# Side-chain swaps in a minibinder against protein-L-isoaspartate O-methyltransferase

The target was protein-L-isoaspartate O-methyltransferase.

Target sequence: MVDEQLARRDITDASVLAAMRSVPRHEFVPGAALDEAYDDRPLPIGHGATISQPYIVALMTQALAVTPRDRVLEIGTGSGYGAAILAELAAEVVTVERVTPLARAAAERLAHLDHVRVVAGDGADPGTVGGLFDAISVTAATPELPTALLEHLAPGGRLVAPVGSDVADLVRVTRSSTGDARETLTKVRFVPLRRGVTD

Starting binder sequence: MRRLKLSYEERRFLSRLARRLVRELDRAGPEDYRRIMERALEETERFVEEEGSSEEFKRFAKRRIVQIYALFVQ

Folding the sequences together gives this model.
Amino acid sequence: MVDEQLARRDITDASVLAAMRSVPRHEFVPGAALDEAYDDRPLPIGHGATISQPYIVALMTQALAVTPRDRVLEIGTGSGYGAAILAELAAEVVTVERVTPLARAAAERLAHLDHVRVVAGDGADPGTVGGLFDAISVTAATPELPTALLEHLAPGGRLVAPVGSDVADLVRVTRSSTGDARETLTKVRFVPLRRGVTD
Amino acid sequence: MRRLKLSYEERRFLSRLARRLVRELDRAGPEDYRRIMERALEETERFVEEEGSSEEFKRFAKRRIVQIYALFVQ
Repeated sequence: MVDEQLARRDITDASVLAAMRSVPRHEFVPGAALDEAYDDRPLPIGHGATISQPYIVALMTQALAVTPRDRVLEIGTGSGYGAAILAELAAEVVTVERVTPLARAAAERLAHLDHVRVVAGDGADPGTVGGLFDAISVTAATPELPTALLEHLAPGGRLVAPVGSDVADLVRVTRSSTGDARETLTKVRFVPLRRGVTD
Repeated sequence: MRRLKLSYEERRFLSRLARRLVRELDRAGPEDYRRIMERALEETERFVEEEGSSEEFKRFAKRRIVQIYALFVQ
């Protein structure tokens, strides 16, 4: 997976590559065969959700420029795989999932990571989480940048999100003293971001 | 910021405990949720005493139990 799918492409961050080697992706895909779990494609995880393609997880994580001091917010916990990757890099990870069965399963898988917290809630609701984050990862597509989430960016913070509908632009927003800079990174396909909390 | 380092037995215990806790809460009605959580807390106390785990580990494990419980009482 890592050498053939990631490092030979544009994933060059050594910490990201190390995280991708160490996190056991197959433990986050219930019922998948071991070789299927490490294919470079999304896989279904139930409840209309997927575990994202390994390349896309690595690309988004690299684009966030996570440091060991960072407090990171993930919107769309899914299986918990993205949160586990972020946890290898960050000081703290808060991950939000609106589908309560998915949140419960992810909390079980991530239970041993004391700097990771799974929250059941609507990630688009500004009251779901508190405080500012150095990095924000949005793992579901929206028609426009989620401006409510930008209010949670700390100074120097970065947000990465797929913007669009079916085929989205992967966008990075970087907050600086002179304002927010927006960059389009590549095209991706993600599950649409939904509102509310679902059982 | 310091991450708590877990022994093999501590990691194994937390994984098994979290799995059992989620299953028991999933199958129970709300009238049983508190009892299930309290049993998990007692099991943690016994594990900590038997393994000689730190107070920091005990606080972490108990916090995790409460956090999982909270996912069911929302």

All structures, and all effects of sequence changes, were predicted rather than measured.

## The surface around target A111 and H112

Round 1 swapped S to L at position 15, in the binder's first helix, and R to K at position 64, in its third. S15 had no stable contact, while R64 hydrogen-bonded to the target backbone at A111, L113 and V116. Predicted binding improved over the starting design, and this variant became the parent. L15 met target H112, and K64 kept the bonds to L113 and V116. Added nonpolar contact may have helped, although neither swap was tested alone.

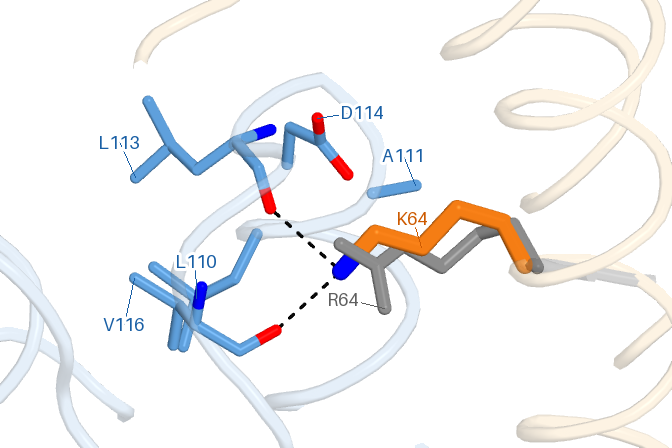
R to K at position 64 near target A111, L113 and V116, with the old side chain gray, the new one orange and target residues blue. In every panel, a dashed line is a polar contact in that particular model; the text goes by what most predictions agree on, which may be fewer bonds.

Round 2 swapped R to E at position 3, a loop residue resting against target H115, and K to I at position 64, the backbone-bonding site. When these entered the parent, predicted binding declined sharply. The binder repositioned, and neither new residue held a contact. Isoleucine's side chain cannot donate hydrogen bonds, and losing positive charge may also have mattered near this acidic surface.

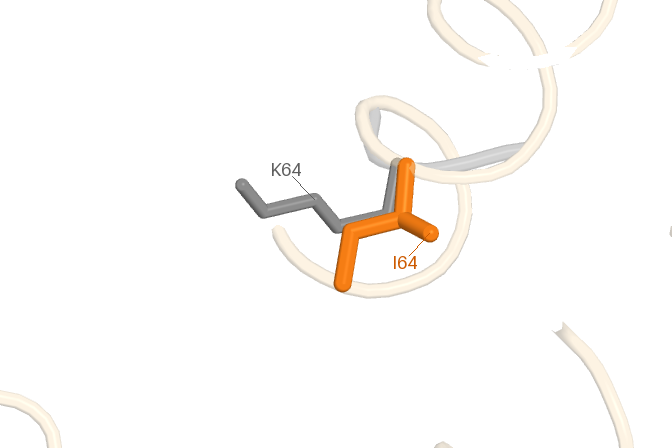
K to I at position 64, with the old binder overlaid on the new pose.

Round 3 swapped L to V at position 14 in the first helix and F to M at position 72 in the third. L14 had grazed target A111 and H112, and F72 had lain against target R104. The pair was a predicted loss for binding. V14 contacted A111 and M72 still reached R104, but binder L71 lost its backbone hydrogen bond to R104, a possible cause.

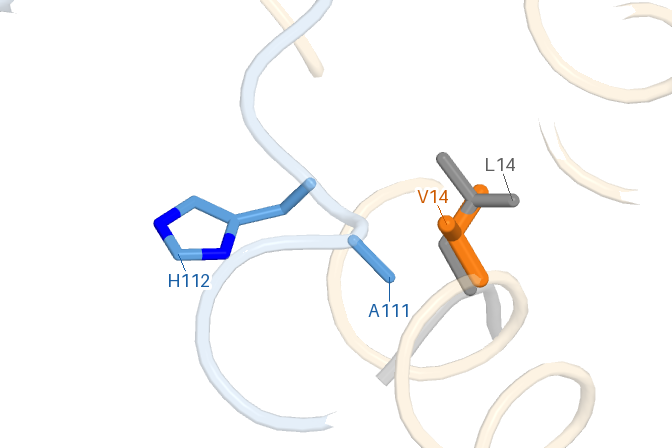
L to V at position 14 beside target A111 and H112.

Round 4 swapped L to N at position 15, which touched target H112, and F to W at position 60, a third-helix residue covering target H112, L113 and D114. The prediction was that binding would weaken greatly if both were introduced. W60 kept those partners, while N15 only brushed H112. Lost nonpolar contact or tryptophan's bulk could have been responsible.

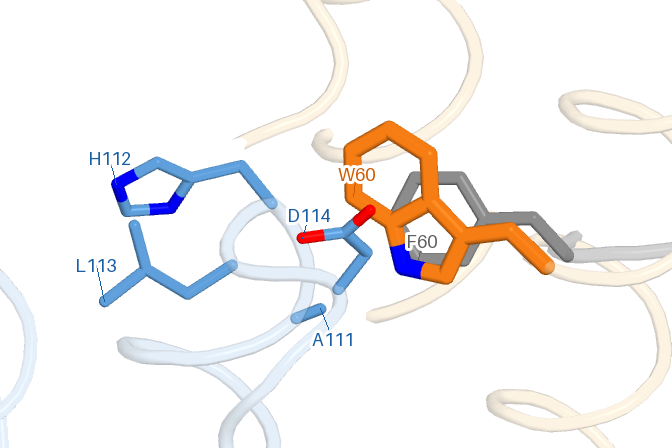
F to W at position 60 beside target H112, L113 and D114.

Round 5 swapped R to L at position 11, a first-helix residue lying against target H112. Were the parent to take this on, the predicted result would be a large loss of binding. L11 made no lasting contact, and the binder sat differently. Arginine's reach or charge therefore appeared to help orient it.

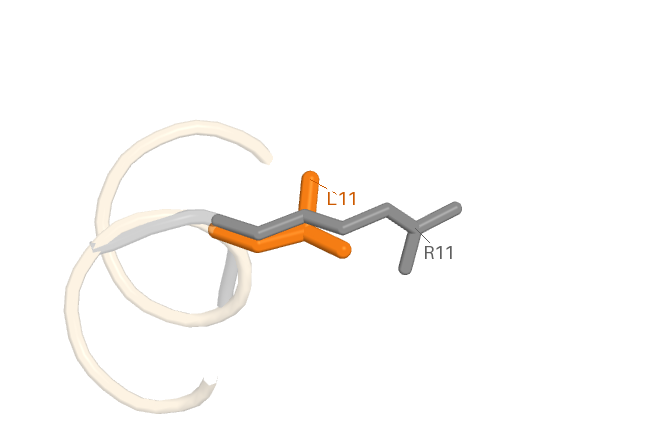
R to L at position 11, with the old binder overlaid on the new pose.

## The target's H112–H115 loop and the helix before it

Round 6 swapped F to V at position 60 and F to L at position 72, removing rings that met the target's H112–D114 stretch and R104, respectively. This was a large predicted loss for binding. V60 retained only D114, L72 scarcely reached R104, and binder L71 lost its hold on R104. The smaller side chains probably covered both patches poorly, despite new contacts elsewhere.

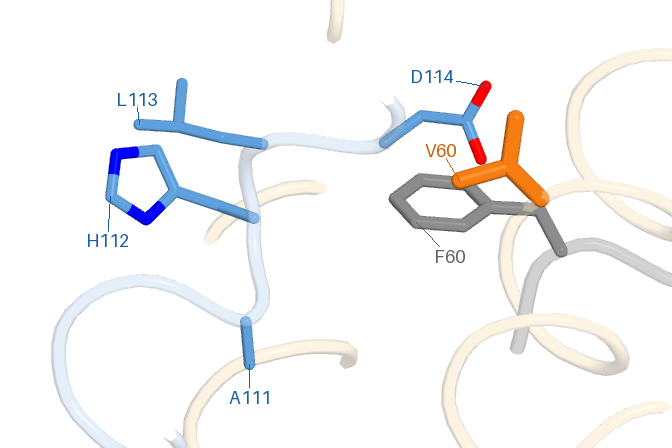
F to V at position 60 beside target H112, L113 and D114.

Round 7 swapped R to K at position 3, next to target H115, and A to S at position 18, a first-helix residue skimming target E108 and A111. When both were introduced, modelled binding declined. K3 kept H115 and bonded to the target backbone at A87 and A90, while S18 contacted E108. These gains did not explain the decline.

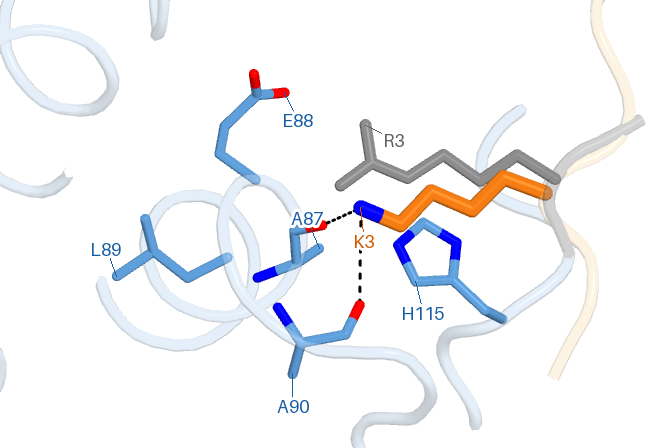
R to K at position 3 near target A87, A90 and H115.

Round 8 swapped L to M at position 14, in light contact with target A111 and H112, and L to P at position 71, in the third helix. L71 had touched target A103, R104 and A120, with a backbone hydrogen bond to R104. The pair was a severe loss for predicted binding. The binder could not be placed reliably, possibly because proline distorted the helix and removed leucine's packing.

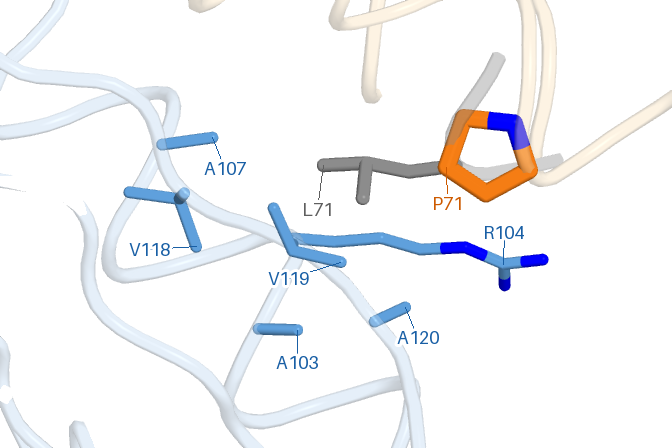
L to P at position 71 with target A103, R104 and A120.

Round 9 swapped K to R at position 64, bonded to target L113 and V116, and I to V at position 68, which grazed target A107. Binding was expected to weaken if both entered the parent. R64 regained its bond to target A111, but V68 held no contact and binder F60 lost target L113. Looser packing may have outweighed the extra bond.

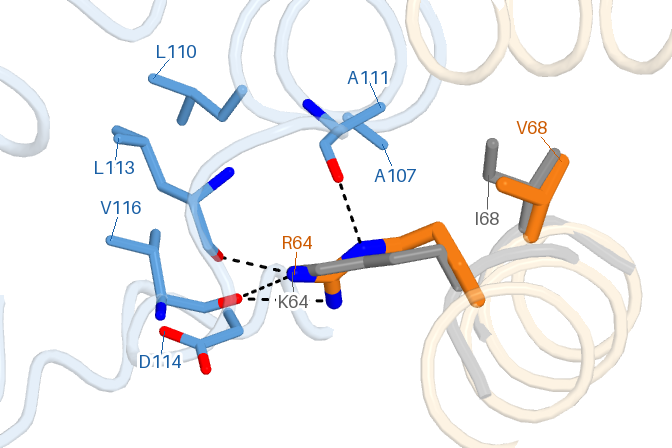
K to R at position 64 and I to V at position 68 near target A107, A111, L113 and V116.

Round 10 swapped F to M at position 60, over target H112, L113 and D114. The predicted result was an improvement in binding, and this variant became the parent. M60 touched the same residues, so contacts alone offered no explanation. Its flexible chain may have fitted the loop better than a rigid ring, with reach that valine lacked.

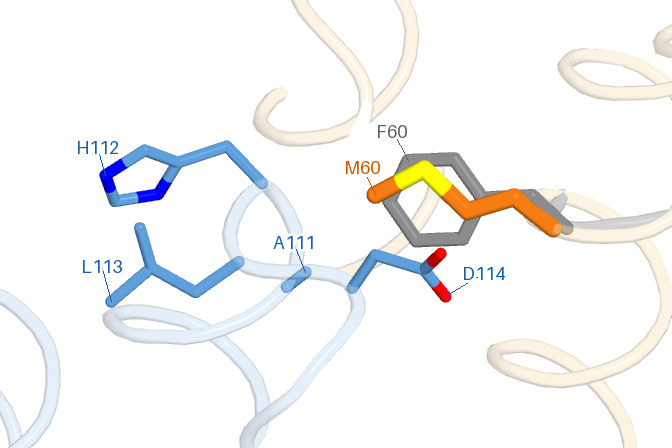
F to M at position 60 beside target H112, L113 and D114.

## The patch around target R104

Round 11 swapped D to H at position 26, in the first helix, and L to N at position 71. D26 had formed a salt bridge with target R104, and L71 had contacted target A103, R104, V119 and A120. Computed binding deteriorated steeply versus the parent. No dependable placement emerged. Losing the charge pair, putting a polar group on a largely nonpolar patch, or both could account for this.

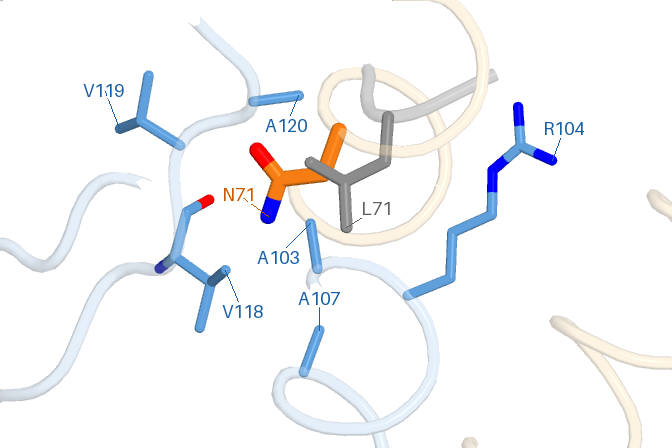
L to N at position 71, overlaid on the parent's pose near target A103, R104, V119 and A120.

Round 12 swapped F to Y at position 72, against target R104. When tyrosine was introduced, predicted binding held about steady, and the parent was retained. Y72 also lay against R104, suggesting that the ring supplied the contact and the hydroxyl added little.

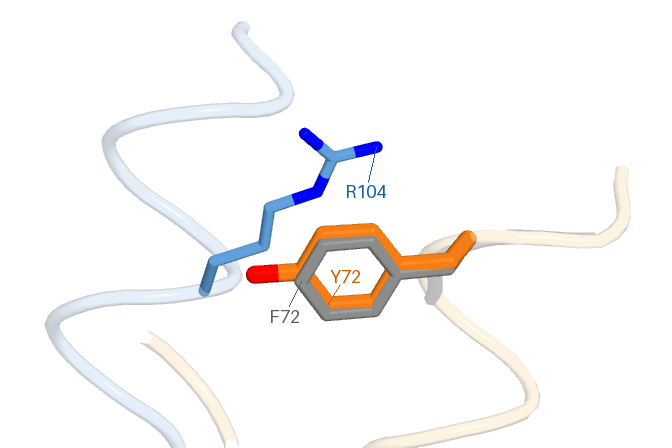
F to Y at position 72 beside target R104.

## The binder's N-terminal loop and first helix

Round 13 swapped M to R at position 1 and L to I at position 14. M1 had brushed target A91, as L14 had target A111 and H112. The pair was a predicted gain for binding and was carried forward. R1 only skimmed target A91 and E92, whereas I14 settled against A111 and H112. Closer packing or attraction to E92 may have contributed, but the swaps were not separated.

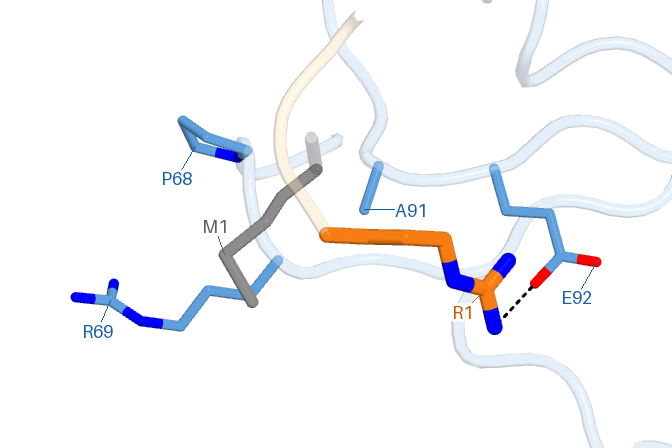
M to R at position 1 near target A91 and E92.

Round 14 swapped R to M at position 3 and L to Y at position 15. In this parent, R3 bonded to the target backbone at A87, E88 and A90 and touched H115, while L15 met target H112. Binding was predicted to weaken if both were introduced. M3 contacted target L113 and H115 without those bonds, and Y15 met target R109 instead of H112. Either loss could have mattered.

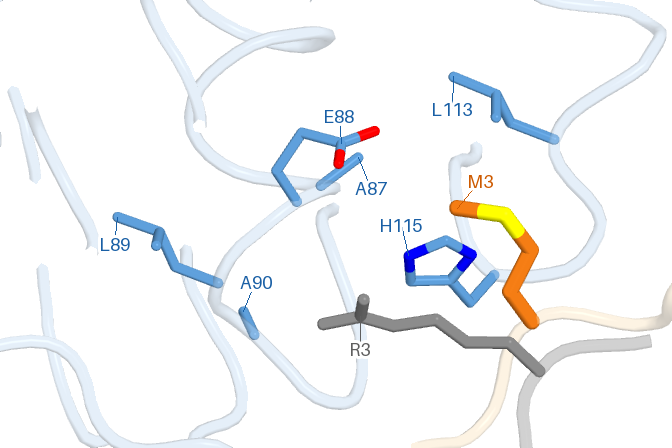
R to M at position 3 near target A87, E88, A90, L113 and H115.

Round 15 swapped I to R at position 14, against target A111 and H112, and L to M at position 15, also against H112. Were the parent to adopt both, the computed result would be a large loss of binding. R14 bonded to the A111 backbone and formed a salt bridge with target D114, while M15 touched target R109 and H112. However, binder R63 and K64 lost D114, and binder M60 lost H112, suggesting that the new arginine competed with existing contacts.

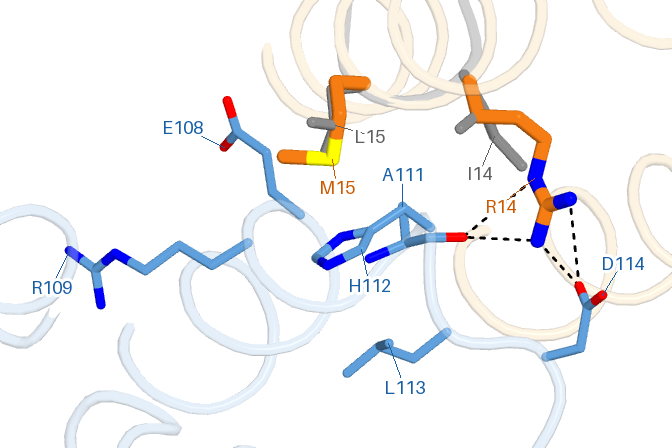
I to R at position 14 and L to M at position 15 near target R109, A111, H112 and D114.

## The whole interface

The best design came from round 13 and was predicted to bind far better than the start, with a confidently modelled interface. It carried the new residues R1, I14, L15, M60 and K64.

Final binder sequence: RRRLKLSYEERRFILRLARRLVRELDRAGPEDYRRIMERALEETERFVEEEGSSEEFKRMAKRKIVQIYALFVQ

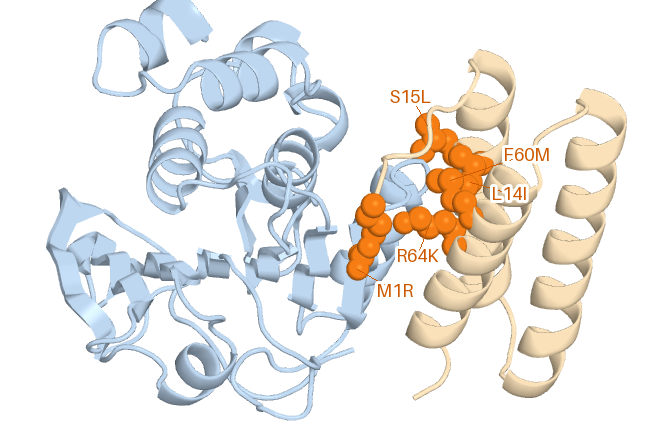
The final complex, with the target pale blue, the binder pale orange and side chains changed from the start as orange spheres.

The predictions favored surrounding target H112 with binder R11 and nonpolar I14, L15 and M60. They also favored positive side chains at binder positions 3 and 64, bonding to the target backbone, and at 63, pairing with target D114. Around target R104, they favored an acidic residue at binder position 26, leucine at 71 and an aromatic ring at 72. Only positions 11, 60 and 72 were varied alone, so the other preferences were less certain.

The predictions disfavored leucine at position 11 and, within paired swaps, glutamate or methionine at 3, polar replacements at 14 or 15, valine or tryptophan at 60, isoleucine at 64, and proline or asparagine at 71. Overall, they favored close packing that preserved existing polar contacts over simply adding hydrogen bonds or salt bridges.